The target was the bacterial small ribosomal subunit protein bS6. Its site spanned a sheet of strands, an adjoining helix and nearby loops, mixing hydrophobic and charged side chains.

Target sequence: MLPIMMRQYELMVVFRPDFDTKQRDEALRKLIGSVKVIEVTDLGKKRLAYPIAKHEEGIYVLAKLEGEALKVGDIEKQARLVPDVIRYLLTATK

Starting antibody Fv: VH: QVQLVQSGAEVKKPGSSVKVSCRASGGDSDSHFLSWVRQAPGQGLEWMGGIDLSSGKAHYAQKFQGRVTITADASTSTAYMELSSLRSEDTAVYYCARSLAIYFSPDIPYAGYLDYWGQGTLVTVSS VL: AIRMTQSPSSVSASVGDRVTITCRASQSIIFLLAWYQQKPGKAPKLLIYSASKLQSGVPSRFSGSGSGTDFTLTISSLQPEDFATYYCQQYDSPDGTFGPGTKVDIK

In silico complex, binder last:
């Protein structure tokens, strides 16, 4: 029997620049499913290195998450269904 | 314990191609991105491109677009980098390096920070 | 594309000195920055990720700070084994941009 390890993740999500906080929270939940949200930090509107879907800016939000396993492939599949998320970066933490 | 082991040094003539391999072992089953980074003698590090090992999606630096092809063989846990139309300026040590995959947009994977590196493969291009 | 600069290009210092290396991005990268150490003839080694997080197994004399465009790597008390070239790398964009490097020589 393998021990169940709870891991913490940091997920940077970039939203359309015209999204308010409620819209962003709803989109984030769709992206991550039932994973526990520890903290959400609004890092503000930032210029993108290249335009994405014709947007030159996006709203950067850092979410601290906790769960047993969260894979980039699962988030990538959900991101295709949530067009309001224009970018994401997932990092596992200790 | 992750290990990245690369194929041996190569000597090539201008105009030819080189294919360098990178075998991963000791890793977990998580989705990772394998990058190729080169370093000419006495010069800095230059990211060439990489591949998301789970999706097979590759992304290339603009400088190398059209000359580099990066592929992976999941059955052998091996990635390959092929650089064509070699010039003397392509003389360098070529490293493979691993990260978690990051998506700049849903269709564009790339490297985060590179936590494990191969030993490097010297490619010398001379006439 | 995001351009990265480093300063100084080289530094000579004595064992026990505090050494500070800076890295600047041409636009905000928030905290999406890593630092690497490379010794002659060896592959680079990750020291710091997310601007300030210490990689496992890296001595605590190494620290990173900064956000936005300006970042620093600090070695609080230089050791003989710290003779190396240090590179920053931004990962806010897919171009995988490294800084030009800073060579640290031990007097």
């Amino acid at each position: 029997m393998l021990p169940i390890m709870m891991r913490q993740y940091e997920l940077m999500v970039v939203f359309r620049p015209d999204f308010d906080t409620k819209q962003r929270d709803e989109a984030l939940r769709k992206l991550i499913g039932s994973v526990k949200v520890i903290e959400v930090t609004d890092l503000g509107k930032k210029r993108l290195a290249y335009p994405i879907a014709k947007h030159e800016e996006g709203i950067y939000v850092l979410a601290k998450l906790e769960g047993e396993a969260l894979k980039v492939g699962d988030i990538e599949k959900q991101a295709r269904l949530v067009p309001d998320v224009i970018r994401y970066l997932l990092t596992a933490t200790k | 314990q992750v290990q990245l082991v690369q194929s041996g040094a190569e000597v090539k003539k201008p105009g030819s191609s080189v294919k360098v391999s990178c075998r991963a072992s000791g890793g977990d089953s998580d989705s990772h991105f394998l990058s190729w980074v080169r370093q000419a003698p006495g010069q800095g590090l230059e990211w060439m491109g990489g591949i998301d090992l789970s999706s097979g999606k590759a992304h290339y630096a603009q400088k190398f677009q059209g000359r580099v092809t990066i592929t992976a063989d999941a059955s052998t846990s091996t990635a390959y980098m092929e650089l064509s139309s070699l010039r003397s300026e392509d003389t360098a040590v070529y490293y493979c390096a691993r990260s978690l995959a990051i998506y700049f947009s849903p269709d564009i994977p790339y490297a985060g920070y590179l936590d494990y590196w191969g030993q490097g493969t010297l490619v010398t291009v001379s006439s | 594309a995001i351009r990265m600069t480093q300063s100084p290009s080289s530094v000579s210092a004595s064992v026990g000195d505090r050494v500070t290396i800076t890295c600047r991005a041409s636009q905000s990268i928030i905290f999406l920055l890593a630092w690497y150490q490379q010794k002659p003839g060896k592959a680079p080694k990750l020291l710091i990720y997310s601007a300030s997080k210490l990689q496992s197994g890296v001595p605590s004399r190494f620290s990173g700070s900064g956000s936005g465009t300006d970042f620093t790597l600090t070695i609080s008390s230089l050791q003989p084994e710290d003779f190396a070239t240090y590179y920053c790398q931004q990962y806010d964009s897919p171009d995988g941009t490294f800084g030009p490097g800073t060579k640290v020589d031990i007097k």

Residues were numbered sequentially along each chain, not by an antibody scheme. Binder residues are marked VH or VL, and unmarked residues belong to the target. All structures and effects on binding were computed predictions, not measurements. Each design was compared with its parent, the best design up to that point.

## Design 1: VH 105 and VL 95

VH S105→N with VL D95→L was predicted to strongly disfavor complex formation. In the parent, VH S105 in CDR-H3 grazed I52 and I86, while VL D95 in CDR-L3 lay against Y50 and hydrogen-bonded to it. The variant could not be placed reliably, and neither edit could be blamed alone. Both were dropped.

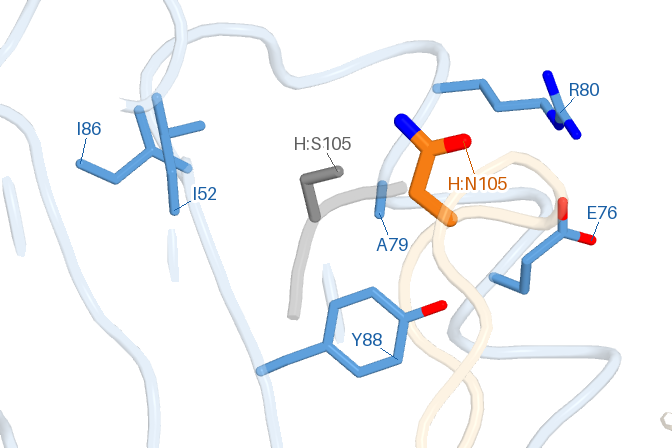
VH S105→N laid onto the parent's pose near I52 and I86, with the old side chain gray, the new one orange and target residues blue. Dashes in these pictures mark polar contacts in a single prediction; the text goes by what most predictions agree on, which may be fewer bonds.

## Design 2: VL 32

With VL L32→Y in place, the modeled binder appeared to underperform the parent. This CDR-L1 leucine had rested on L89. A larger ring may have crowded that hydrophobic contact, but no dependable pose emerged to show it.

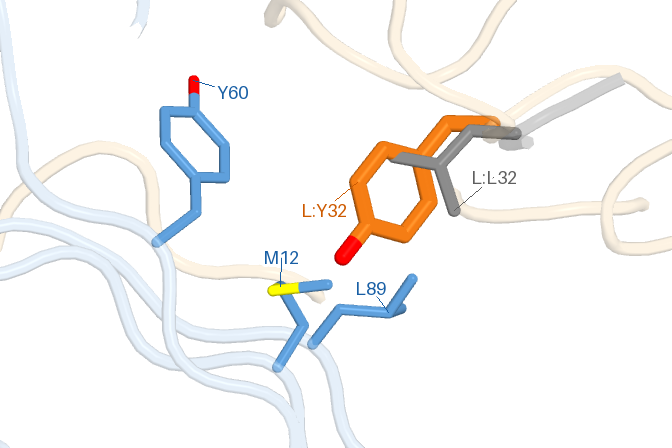
VL L32→Y beside M12, Y60 and L89.

## Design 3: VL 53 and 93

The predicted interface for VL K53→N with VL S93→H was far worse than the parent's. VL K53 in CDR-L2 had formed a salt bridge with E10, and VL S93 had only brushed A49 and R87. Lost charge, added bulk or both could have been responsible; the new contacts were uncertain.

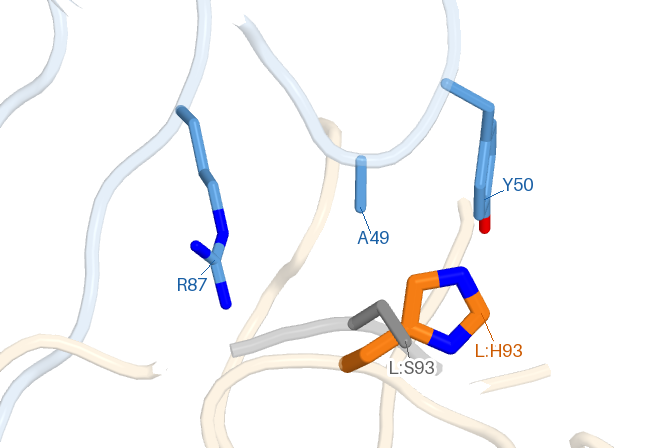
VL S93→H near A49, Y50 and R87.

## Design 4: VH 105 and VL 30

For VH S105→G with VL I30→V, the computed binding verdict was unfavorable. Valine shortened a side chain that had leaned on Y60, and glycine may have loosened CDR-H3 near I52 and I86. No trustworthy pose was obtained, and the two effects could not be separated here.

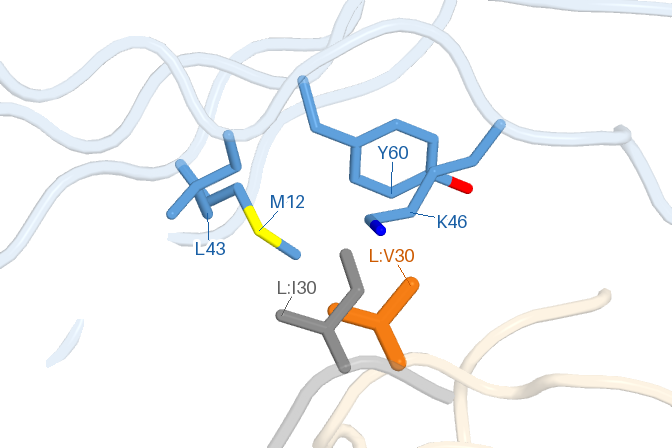
VL I30→V among M12, L43, K46 and Y60.

## Design 5: VL 95

When VL D95→N was modeled, the complex was destabilized. Asparagine resembles aspartate in size but lacks its charge, so it may have been a poorer hydrogen-bond partner for Y50. The variant's placement was too uncertain to confirm this.

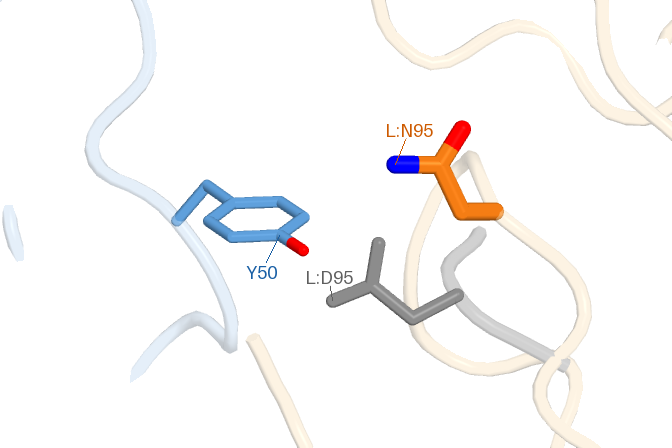
VL D95→N next to Y50.

## Design 6: VL 93

VL S93→L was predicted to disfavor complex formation by a wide margin. Serine had little contact with A49 and R87 to lose, so the old contacts did not explain the drop, and the new ones were unresolved. Its small size or polarity may have supported the shape of CDR-L3.

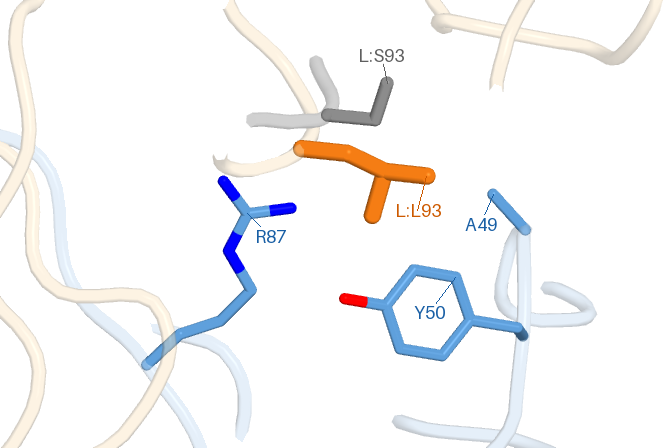
VL S93→L beside A49, Y50 and R87.

## Design 7: VL 93

With VL S93→Q in place, the binder was expected to underperform the parent, though less severely than with leucine. Again no reliable pose emerged. Polarity perhaps softened the penalty, but both results suggested limited room near A49 and R87.

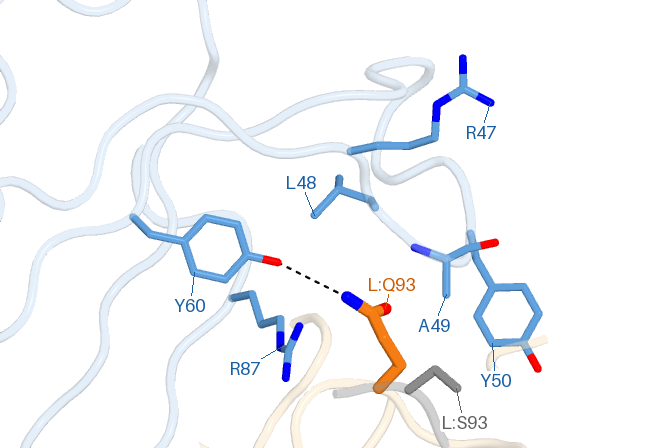
VL S93→Q with R47 through Y50, Y60 and R87.

## Design 8: VL 94

The computed interface for VL P94→K was much poorer than the parent's. Proline had sat against Y50. Lysine plausibly sacrificed both that fit and the loop's stiffness, although its own position could not be established.

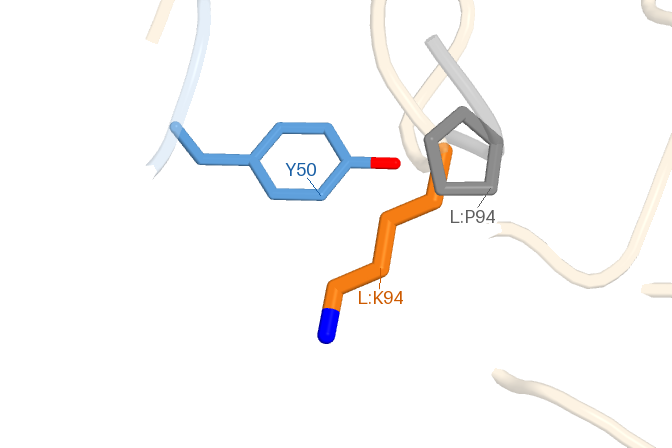
VL P94→K next to Y50.

## Design 9: VH 107 and VL 31

For VH D107→G with VL F31→W, the predicted effect on binding was unfavorable. One edit removed the salt-bridge partner of R80, and the other enlarged a ring that had nestled against M12 and L62. The pose was uncertain, and either could have been at fault. The starting design remained the parent.

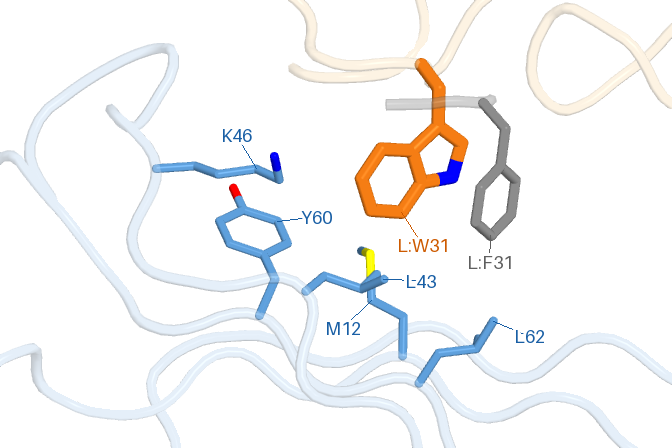
VL F31→W among M12, L43, Y60 and L62.

## Design 10: VH 110

When VH Y110→H was modeled, the complex was about as stable as before. The tyrosine's hydrogen bond to R87 gave way to a marginal contact, VH L100 left T91, and VH F104 left A49. In apparent compensation, VL Y91 gained a backbone hydrogen bond to R87 and VL S93 met Y50. The edit was not kept.

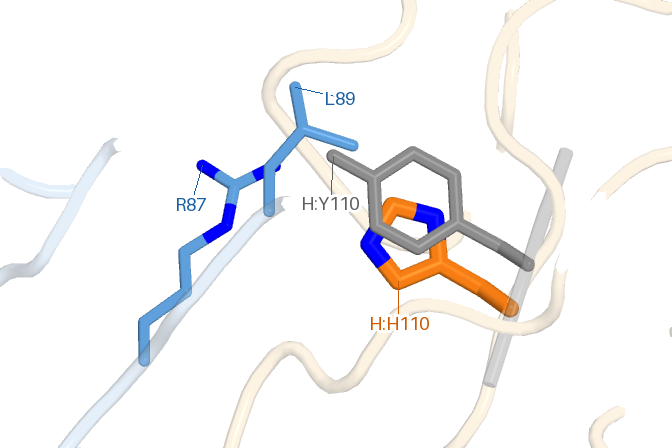
VH Y110→H near R87 and L89.

## Design 11: VH 102

VH I102→H was predicted to favor complex formation. Isoleucine had rested on L89, whereas histidine lay against V72 and L90 and made a backbone-to-backbone hydrogen bond with L90. The pose shifted, and VH F104 gained a similar bond with Y88 plus packing against A79 and R80.

This strand-like pairing probably outweighed the loss of two contacts, VH L100 with T91 and the salt bridge from VH K57 to E76. VH K57 also escaped the like charge of R80. This design became the parent.

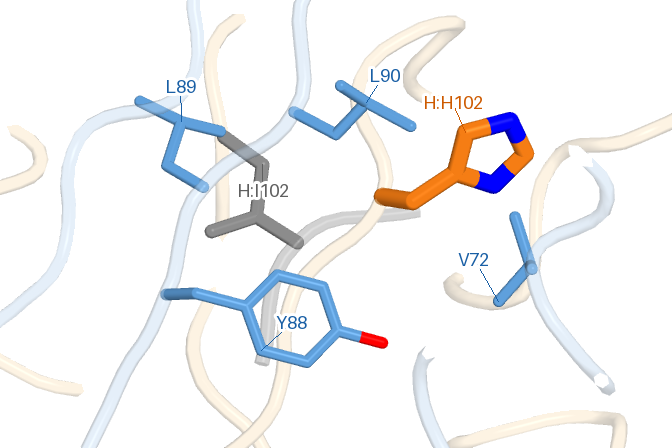
VH I102→H with V72, Y88, L89 and L90.

## Design 12: VL 32

With VL L32→N in place, the modeled binder fell short of the new parent. In the shifted pose, leucine had packed against M12. Asparagine only skimmed M12 and Y60, and VH Y110 lost contact with I52. Together with the earlier tyrosine, this suggested a preference for a medium-sized hydrophobic side chain.

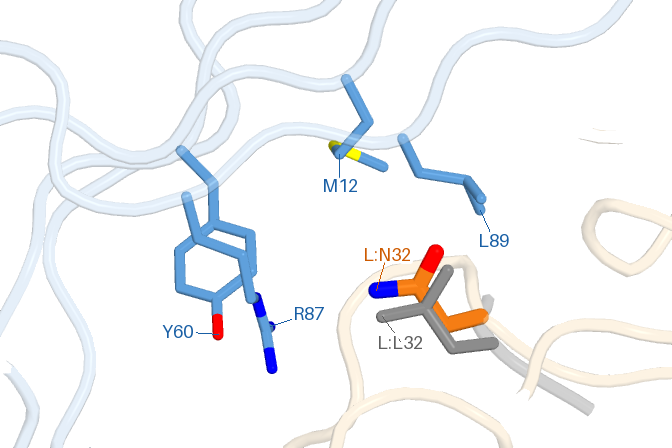
VL L32→N near M12, Y60, R87 and L89.

## Design 13: VL 92

The predicted interface for VL D92→Y was far worse than the parent's. Aspartate had formed salt bridges with K46 and R87 and a hydrogen bond with Y60. Tyrosine kept the backbone hydrogen bond to R87, bonded to the backbone of R47 and lay against A49 and Y60, but these apparently could not replace the charge pairing. VL I2 also lost A49, and VL S28 lost its backbone hydrogen bond to K46.

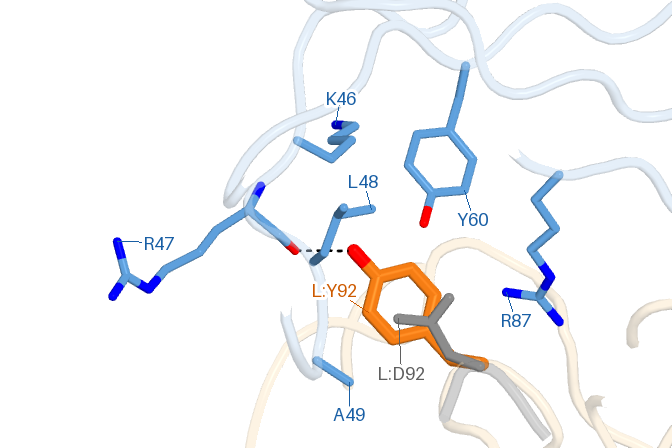
VL D92→Y among K46, R47, A49, Y60 and R87.

## Design 14: VH 110

For VH Y110→R, the computed binding verdict was strongly unfavorable. The parent's tyrosine had rested against I52 and R87, and the variant gave no credible pose. Since histidine had been tolerated in the starting design, repulsion from R87 or loss of the ring was a plausible cause.

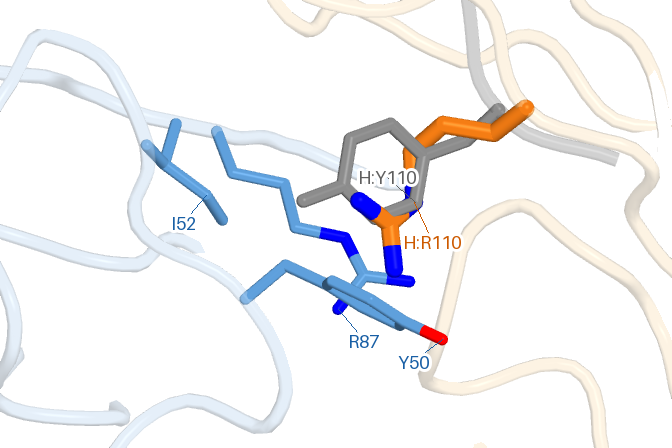
VH Y110→R beside Y50, I52 and R87.

## Design 15: VH 105

When VH S105→G was modeled alone, the complex was destabilized. Serine had only grazed I52 and I86, and glycine still brushed I86. Further along the loop, however, VH D107 lost its hydrogen bond to the A53 backbone and VH Y110 lost I52. Glycine's flexibility may have unsettled these neighbors.

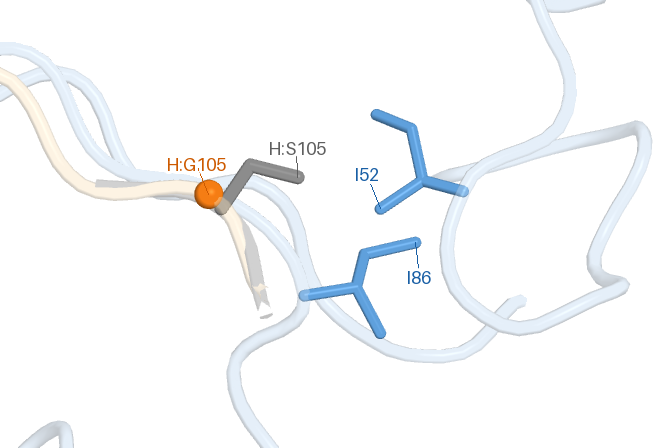
VH S105→G near I52 and I86.

## Design 16: VH 106

VH P106→R was expected to favor complex formation. Proline had leaned on I52. Arginine instead hydrogen-bonded to the backbones of A79, V82 and V85, packed against P83 and I86, and paired its own backbone with that of I86. Its long, positive side chain probably suited the carbonyl oxygens exposed where the helix ended. The edit was carried forward alongside VH I102→H.

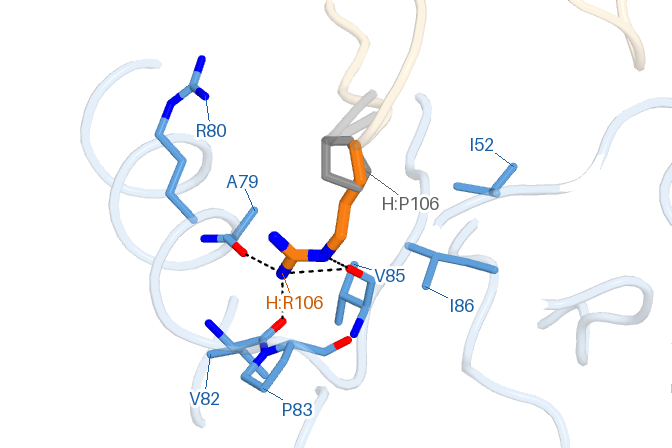
VH P106→R with I52, A79, V82, P83, V85 and I86.

## Design 17: VH 103 and 104

With VH Y103→D and VH F104→W in place, the binder was predicted to outbind the parent by a large margin. Aspartate retained the tyrosine's contact with L89 and added a salt bridge to R87. Tryptophan kept the packing against A79 and Y88 and the backbone bond to Y88, while exchanging R80 for E76 and R87. VH S105 settled against I52 and R87, although VH R106 lost P83.

Charge pairing and a broader ring could both have contributed. Both edits entered the parent.

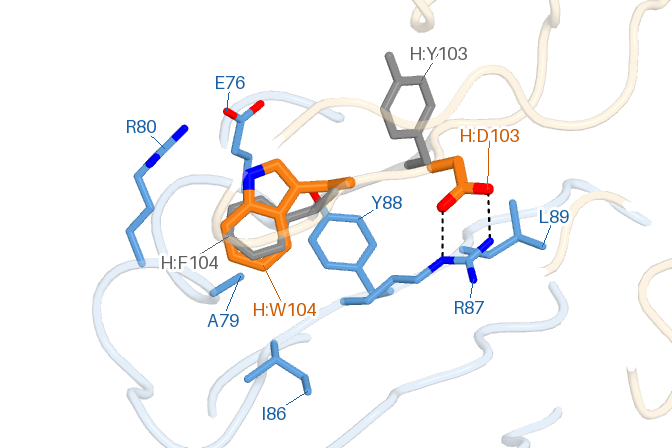
VH Y103→D and VH F104→W among E76, A79, R87, Y88 and L89.

## Design 18: VH 104

The computed interface for VH W104→F was worse than the parent's. Phenylalanine held on to E76, A79 and Y88 but traded R87 for R80. VH S105 lost its packing against I52 and R87, while VH R106 regained P83. This reversal isolated a benefit of tryptophan, perhaps from filling the space between helix and strand more fully, so tryptophan stayed.

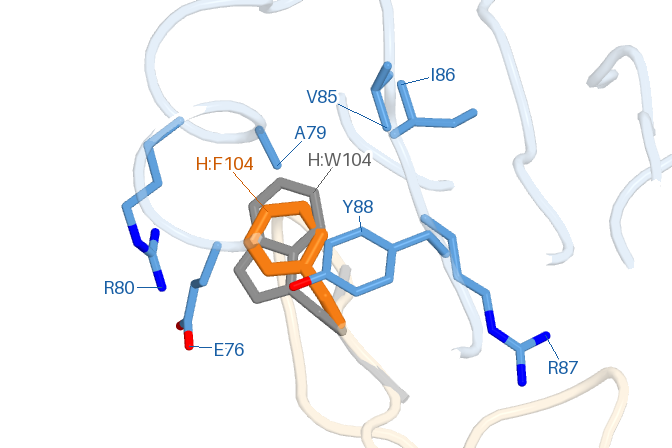
VH W104→F with E76, A79, R80, R87 and Y88.

## What the target wanted

Design 17 was the best overall and was predicted to bind far better than the start. It carried VH I102→H, VH Y103→D, VH F104→W and VH P106→R, with VL unchanged.

Final sequence: VH: QVQLVQSGAEVKKPGSSVKVSCRASGGDSDSHFLSWVRQAPGQGLEWMGGIDLSSGKAHYAQKFQGRVTITADASTSTAYMELSSLRSEDTAVYYCARSLAHDWSRDIPYAGYLDYWGQGTLVTVSS VL: AIRMTQSPSSVSASVGDRVTITCRASQSIIFLLAWYQQKPGKAPKLLIYSASKLQSGVPSRFSGSGSGTDFTLTISSLQPEDFATYYCQQYDSPDGTFGPGTKVDIK

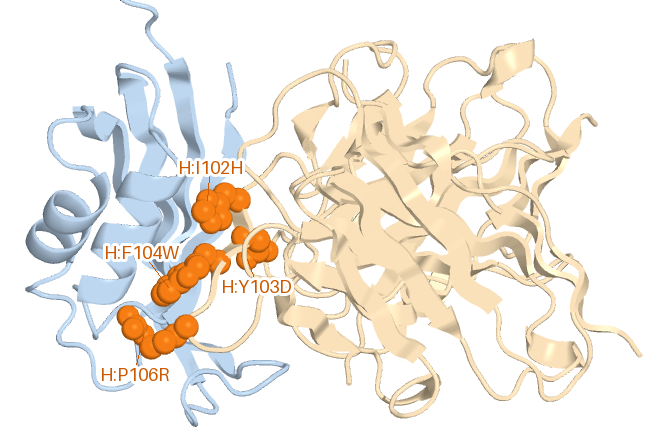
The whole final complex, with the target pale blue, the binder pale orange and side chains that differ from the start as orange spheres.

The predictions favored a CDR-H3 that paired its backbone with I86, Y88 and L90. They preferred histidine at VH 102 against V72 and Y88, a large aromatic at VH 104 between helix and strand, and arginine at VH 106 to reach backbone carbonyls. The best design flanked R87 with aspartates at VL 92 and VH 103, although the latter was never tested as a single edit.

In VL, the favored arrangement kept leucine at 32 against M12, a small serine at 93, proline at 94 against Y50 and aspartate at 95. Hydrophobic VL I30 and VL F31 covered the sheet and VL K53 paired with E10, but these were edited only in combination, so their individual importance was less certain.

The predictions argued against glycine at VH 105, arginine at VH 110, added bulk at VL 93, a polar or oversized residue at VL 32, lysine at VL 94, and removal of the negative charge at VL 92 or VL 95.